Mutational analysis of a minibinder against a bacterial SDR family oxidoreductase

Target, a bacterial SDR family NAD(P)-dependent oxidoreductase or a domain of it: MELVREVFDTNALGVITVTNAVLPLLRRSPAARIVNLSSHAASLAMTAEADGPLSGLPSVAYSPAKTALNALTLQYANELRKENILVNAAAPGYVDTDINGHSGFLTPAQGAAVVVRLATLGEGGPTGGFFSEDGPLPW

Starting minibinder, 64 residues: SRIRAVLLNFFDDENGGSVSVLVEYDEEDKDFEPRPIPIKGELSEEFKEFVEETFEQIREEFEQ

Folding the sequences together gives this model.
């Protein structure tokens, strides 16, 4: 129970605290961006797929905490849209492990690409979205 | 459109650590300033490399 509380404290409450504290600085910029480092594990749709890539990787603390971060991403995006502050969640991809049988491994540069794209969006870029390197992810 | 500001919220899932970084870029002066705001815990060296690579690519994108 204490471990579950800590994961939620960092991924949800910590983000709220920092985002609110920094928001006045972001509002001074004509084109501010917020990128939350999330995970494929946050996707409720993908988690629900019986034979999907997440079906064998249950986590009652980590995955729900990342889902909460996704919810916060949407809420800040809605609040800040008219101020041209774009807010998105990024999933940088999977790390190669013995469990996943040598499936794709992303280098730090490959994992960073989606974060960079969301951080550097021009006017008219998406907000309130959830993205991997390969494009949009389902919530 | 002189200061581009980005808040990045990073989480090192394997170590439970997290850091937020406020990145500011002054388009006129070409000044790039990442400012870490620790939330909790420590980051692994591998995760720090990911964070540093992210900053370098953001800088390159802004400076193009």
């Amino acid at each position: 129970m204490e471990l579950v509380r800590e994961v939620f404290d960092t991924n949800a409450l910590g983000v709220i605290t920092v985002t609110n504290a920094v928001l006045p600085l972001l509002r001074r910029s004509p084109a501010a961006r917020i990128v939350n480092l999330s995970s494929h594990a946050a996707s409720l749709a993908m988690t629900a797929e019986a034979d999907g890539p997440l079906s064998g990787l249950p986590s009652v603390a980590y995955s729900p905490a990342k889902t909460a971060l996704n919810a916060l991403t949407l809420q800040y995006a809605n609040e800040l849209r008219k101020e041209n502050i774009l807010v998105n969640a990024a999933a940088p991809g999977y790390v190669d492990t013995d469990i996943n049988g040598h499936s794709g491994f992303l280098t730090p540069a490959q994992g960073a690409a989606v974060v960079v794209r969301l951080a550097t969006l021009g006017e008219g870029g998406p907000t309130g979205g959830f993205f991997s390197e390969d494009g949009p992810l389902p919530w | 459109s002189r200061i581009r500001a980005v808040l990045l919220n990073f989480f090192d899932d394997e170590n439970g650590g997290s850091v937020s970084v406020l990145v500011e870029y002054d388009e006129e002066d070409k000044d790039f300033e990442p400012r870490p705001i620790p939330i909790k815990g420590e980051l692994s060296e591998e995760f720090k490399e990911f964070v540093e690579e992210t900053f370098e690519q953001i800088r390159e994108e802004f400076e193009q």

The site comprises the target strand from R33 to L37 and its neighbouring helices and loops. The binder's first strand pairs with it through backbone hydrogen bonds. The binder's sheet also covers helical target residues from T10 to V22, while its helix lies along target P108 to T120. All structures and binding effects described here come from computation rather than measurement. Each trial mutates the best binder so far, called the parent sequence.

The first trial makes G16N in the binder's second strand, where glycine only grazes target T10. Modeling suggests that the binder retains its affinity. The asparagine rests against target E6, while binder I39 and F50 lose contact with target V18 and P108, respectively. These changes may offset each other, and the mutation is not kept.

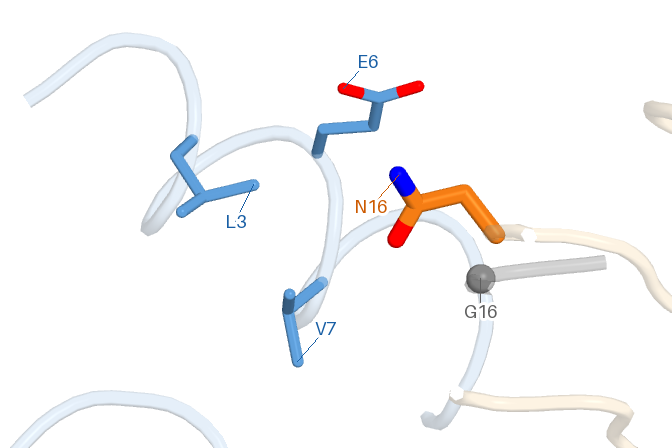
G16N with target L3, E6 and V7; in close-ups the old side chain is gray, the new one orange and target residues blue. Each close-up shows one of several predicted models, with close polar atoms joined by dashes; the text goes by what most predictions agree on, which may be fewer bonds.

Trial 2, L8F, replaces a first-strand leucine that lies against target V35. The predicted verdict is worse binding. Phenylalanine keeps that contact and also reaches target V115 and A119, so added contact is not necessarily a benefit. The ring may be too bulky for the space between the target's strand and helix, and leucine stays.

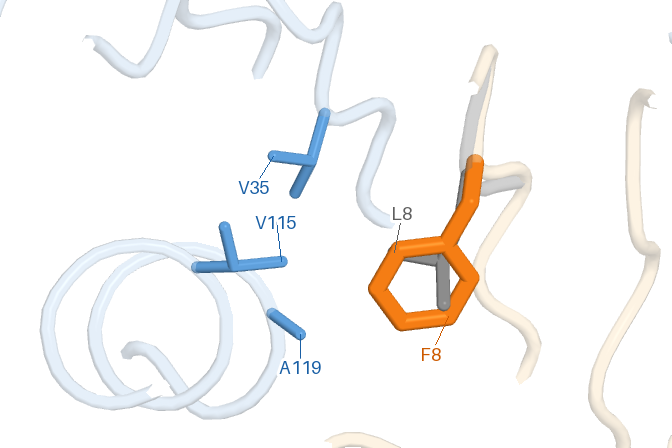
L8F with target V35, V115 and A119.

Trial 3 makes A5R in the same strand, where alanine hydrogen bonds to target S29 and R33 through its backbone. So altered, the binder is expected to bind more readily. Arginine preserves the pairing with target R33, lies against target L25 and S29, and hydrogen bonds to the backbone of the former as well as to the latter. Its long, polar-tipped side chain probably anchors the strand to the end of the target helix. A5R enters the parent sequence.

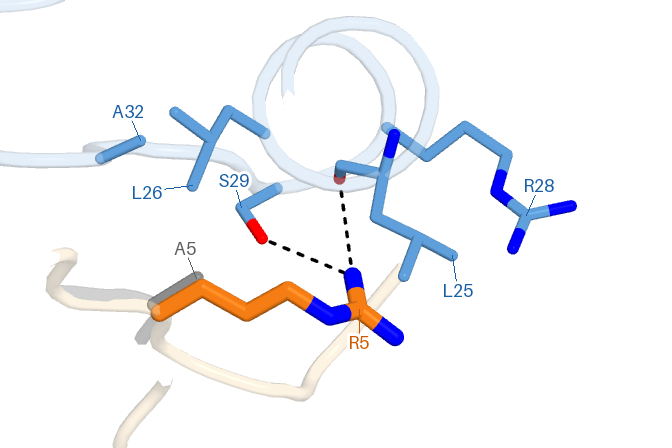
A5R with target L25, L26, R28, S29 and A32.

Trial 4, F10W, enlarges a first-strand phenylalanine that brushes target L37. Once it is introduced, the design becomes a weaker binder in the model. Tryptophan meets target L37 more fully, but binder D13 loses its salt bridge to target K66, and binder S18 and K40 part from target T10. Accommodating the larger ring may disturb its surroundings, and it is dropped.

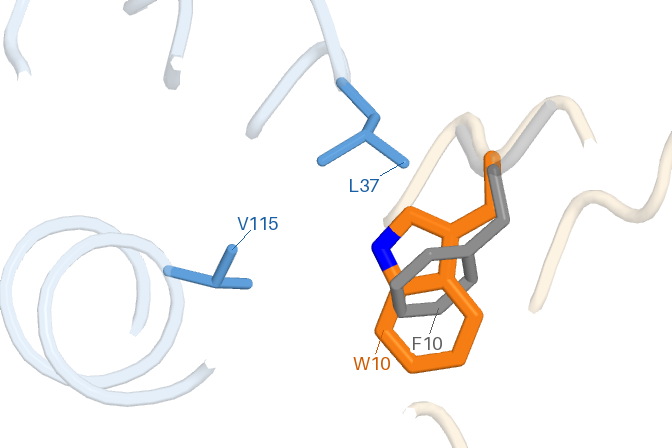
F10W with target L37 and V115.

Trial 5, F10K, replaces the same ring beside target L37 with a charged chain. Modeling indicates that affinity holds. Lysine contacts target T10 and N11, which binder F11 relinquishes, and sits near the like charge of target K66. Its flexibility and a new salt bridge from binder D12 to target K66 may compensate for the repulsion. Phenylalanine remains.

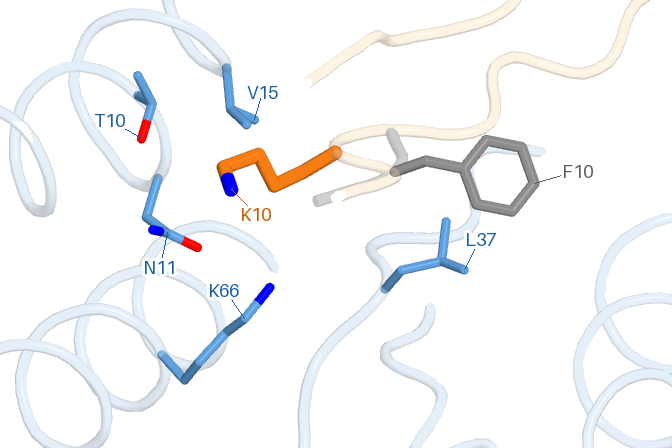
F10K with target T10, N11, V15, L37 and K66.

Trial 6 makes Q57M in the binder's helix, where glutamine touches target V116 and hydrogen bonds to the backbone of target A109. Predicted binding is steady. Methionine lies against both residues without the hydrogen bond, apparently an even exchange of polar for nonpolar contact. The parent sequence is unchanged.

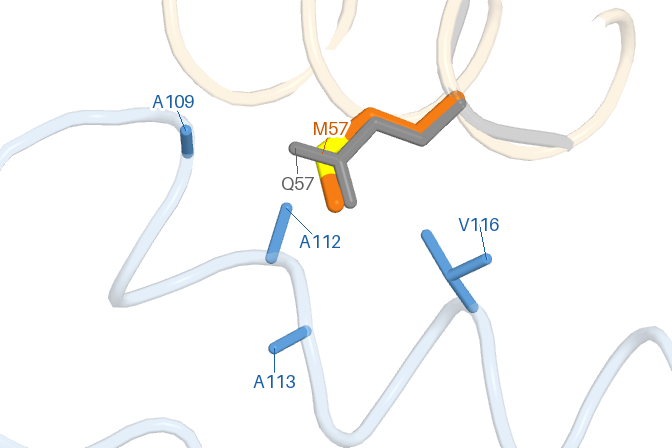
Q57M with target A109, A112, A113 and V116.

Trial 7, E53Q, neutralizes a helix glutamate resting on target A109. The binder is expected to bind as before. Glutamine contacts target P108 instead, and the result suggests that the charge matters little beside these nonpolar residues. The mutation is not retained.

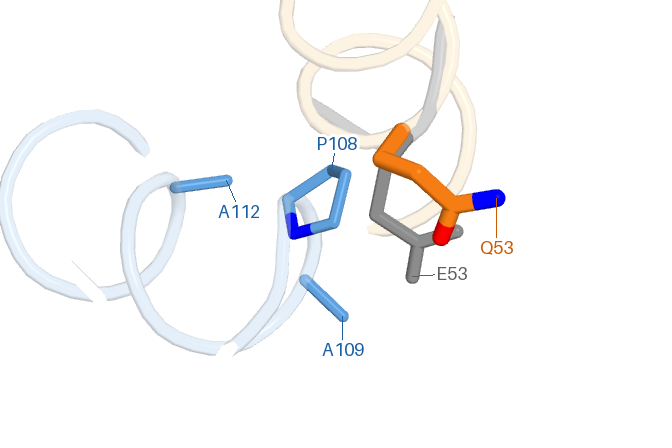
E53Q with target P108, A109 and A112.

Trial 8, L22G, removes a second-strand side chain in only marginal contact with target L25 and L26. With glycine in place, the design is computed to be a weaker binder. The position has no stable target contact, binder R5 loses its hydrogen bond to target S29, and binder F11 leaves target L37 and L69. Leucine may support the sheet that positions these residues, and it is kept.

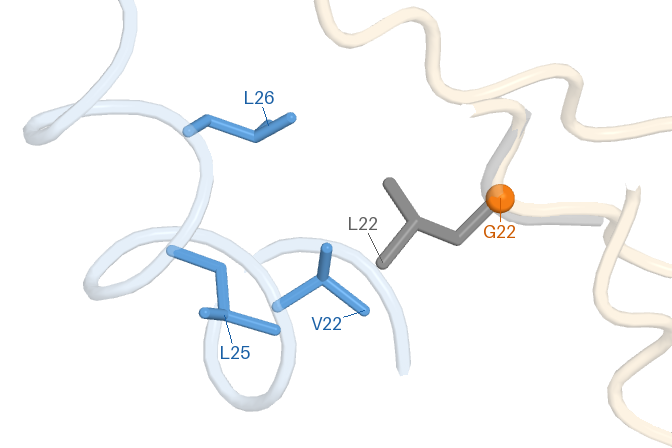
L22G with target V22, L25 and L26.

Trial 9 makes S20G in the same strand, where serine sits against target V18. Modeling suggests that the binder gains affinity. Glycine scarcely reaches that valine, but binder I39 now meets target G14, and binder D13 hydrogen bonds to target Y62. Removing a polar hydroxyl from a hydrophobic surface may let the sheet settle more favorably. S20G joins A5R in the parent sequence.

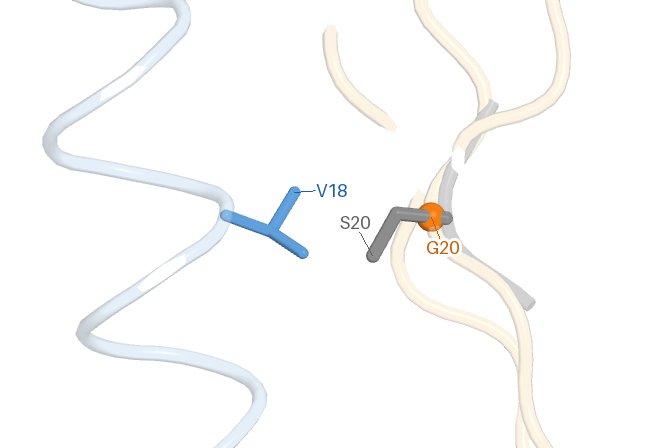
S20G with target V18.

Trial 10, N9H, alters a first-strand asparagine that touches target V15, hydrogen bonds to target N36 and pairs with the backbone of target V35 and L37. The computed verdict is unchanged binding. Histidine preserves these interactions and adds target V18, but binder L7 loses that valine and binder F47 loses target L37. Contact seems merely redistributed, and asparagine stays.

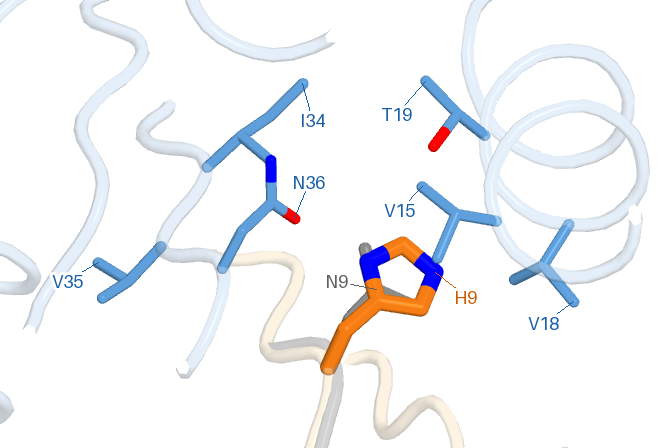
N9H with target V15, V18, T19, I34, V35 and N36.

Trial 11 makes T54V, at a helix threonine lying against target V115. This variant is predicted to bind as readily as the parent sequence. Valine also reaches target A112, but its similar size and branching probably fill the space in much the same way. It is not adopted.

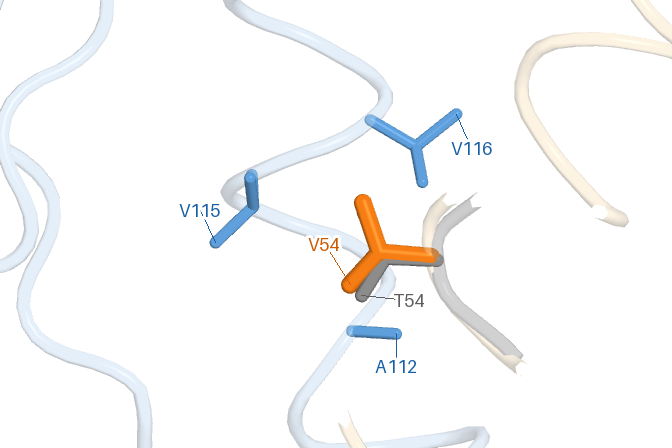
T54V with target A112, V115 and V116.

Trial 12, K40R, changes a third-strand lysine that contacts target T10 and forms a salt bridge with target E6. Once arginine is introduced, modelled binding is neither tighter nor weaker. It keeps the bridge and adds another to target D9, while giving up target T10. An extra salt bridge may be worth little where water competes for the charges, and lysine remains.

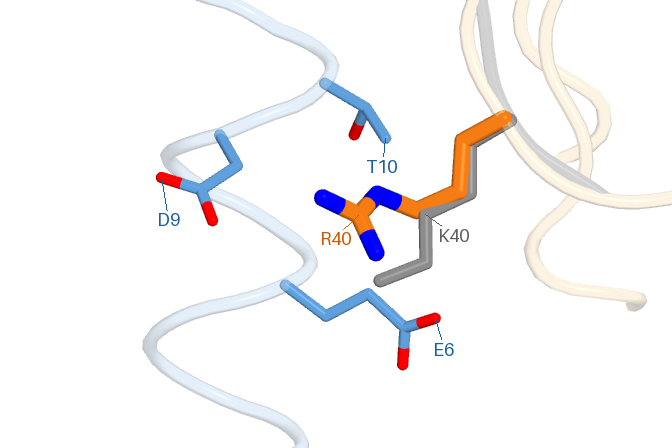
K40R with target E6, D9 and T10.

Trial 13, E53A, shortens the glutamate next to target A109. Modeling suggests that affinity is retained. Alanine only skims target A109 and A112, which together with E53Q implies that neither charge nor length contributes much here. The parent sequence stands.

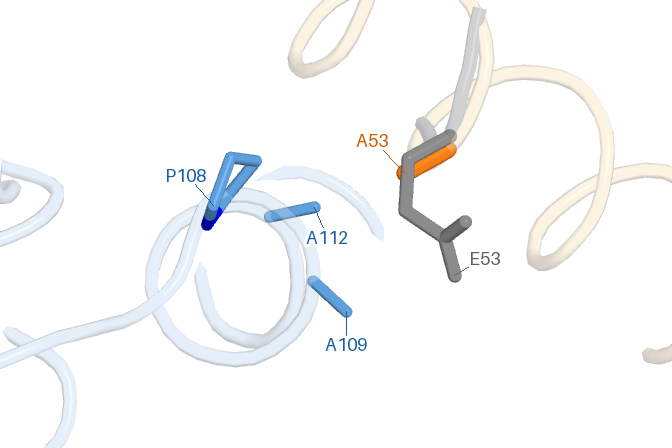
E53A with target P108, A109 and A112.

Trial 14, E14K, reverses the charge of a binder loop residue that grazes target Y94. Predicted binding stays level. Lysine makes equally faint contact with target D98, probably too peripheral for the opposite charges to help. The mutation is set aside.

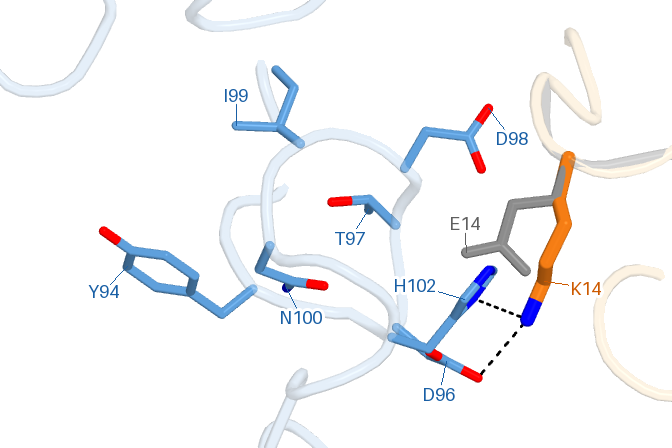
E14K with target Y94, D96, T97, D98, I99, N100 and H102.

Trial 15, R5A, removes the arginine that lies against and hydrogen bonds to target L25 and S29. The reverted binder is expected to bind less readily. Alanine keeps only the backbone pairing with target R33, and new contacts from binder L7 and L22 do not make up the difference. The arginine side chain thus appears to contribute in the presence of S20G too, and it stays.

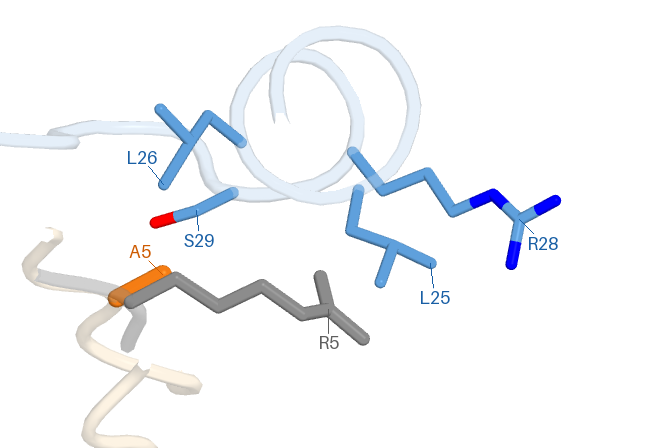
R5A with target L25, L26, R28 and S29.

Trial 16 repeats Q57M in the current parent sequence, where glutamine touches target V116 without its earlier hydrogen bond. With methionine introduced, the design is predicted to bind neither more tightly nor more weakly. The side chain again spans target A109 and V116, suggesting that extra hydrophobicity offers little here. Glutamine is retained.

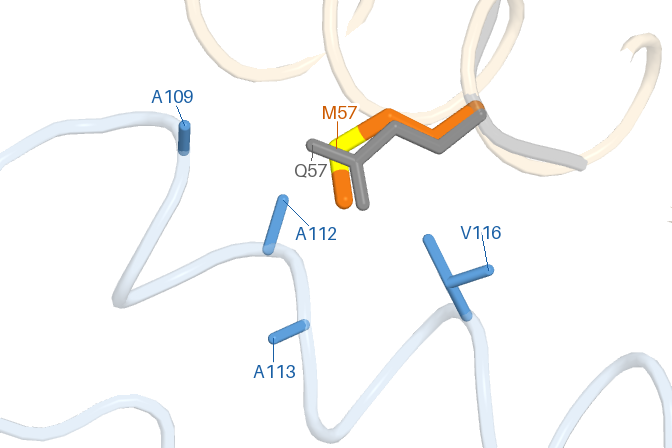
Q57M with target A109, A112, A113 and V116.

Trial 17, F11D, replaces a first-strand ring nestled among target T10, N11, V15, L37 and L69. Modeling suggests that the binder loses affinity. Aspartate hydrogen bonds to target N11 and forms a salt bridge with target K66, but these apparently cannot replace burial of the ring in a largely nonpolar pocket. Phenylalanine is kept.

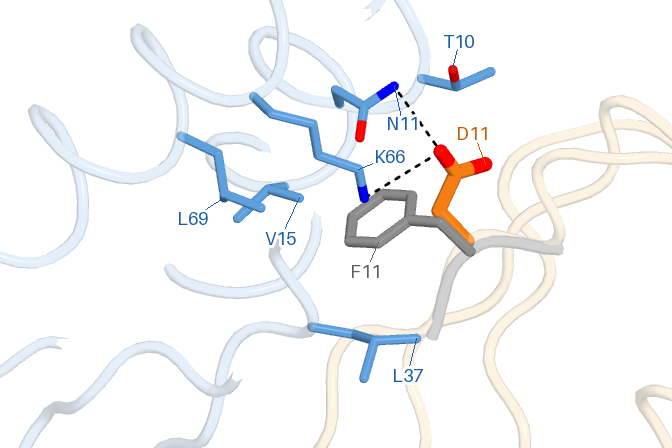
F11D with target T10, N11, V15, L37, K66 and L69.

The best design overall is A5R+S20G, which is predicted to bind far better than the starting design and has a confidently modelled interface.

Final sequence: SRIRRVLLNFFDDENGGSVGVLVEYDEEDKDFEPRPIPIKGELSEEFKEFVEETFEQIREEFEQ

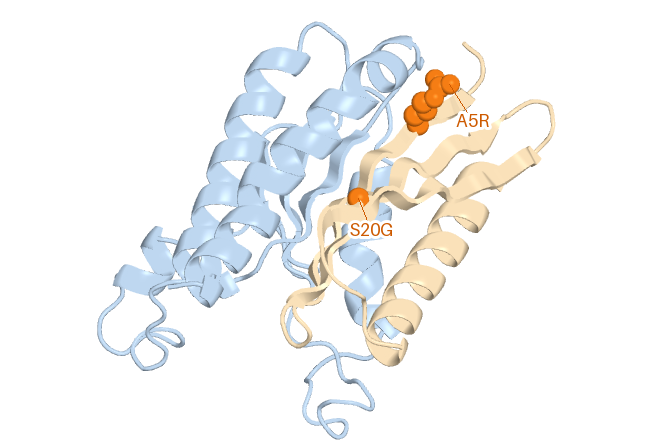
The final complex, with the target pale blue, the binder pale orange and the changes A5R+S20G as orange spheres.

The predictions favor a binder that extends the target's sheet, pairing binder positions 5, 7 and 9 with target R33, V35 and L37. Along that strand they favor arginine at position 5 to reach target L25 and S29, leucine over phenylalanine at 8, and a hydrophobic ring at 11. In the second strand they prefer glycine to serine at 20, opposite target V18, but leucine to glycine at 22. The modelled interface also includes binder L7 against target V18, T19, V22 and I34, binder D13 against target Y62 and K66, and nonpolar binder F50, I58 and F62 along the target helix from G111 to T120, although these positions are untested.

The changes to avoid, by the same predictions, are larger aromatic side chains at binder positions 8 and 10, truncation at 5 or 22, and aspartate at 11. The substitutions tried at binder positions 9, 14, 16, 40, 53, 54 and 57 are tolerated but bring no predicted gain, even when they add contacts.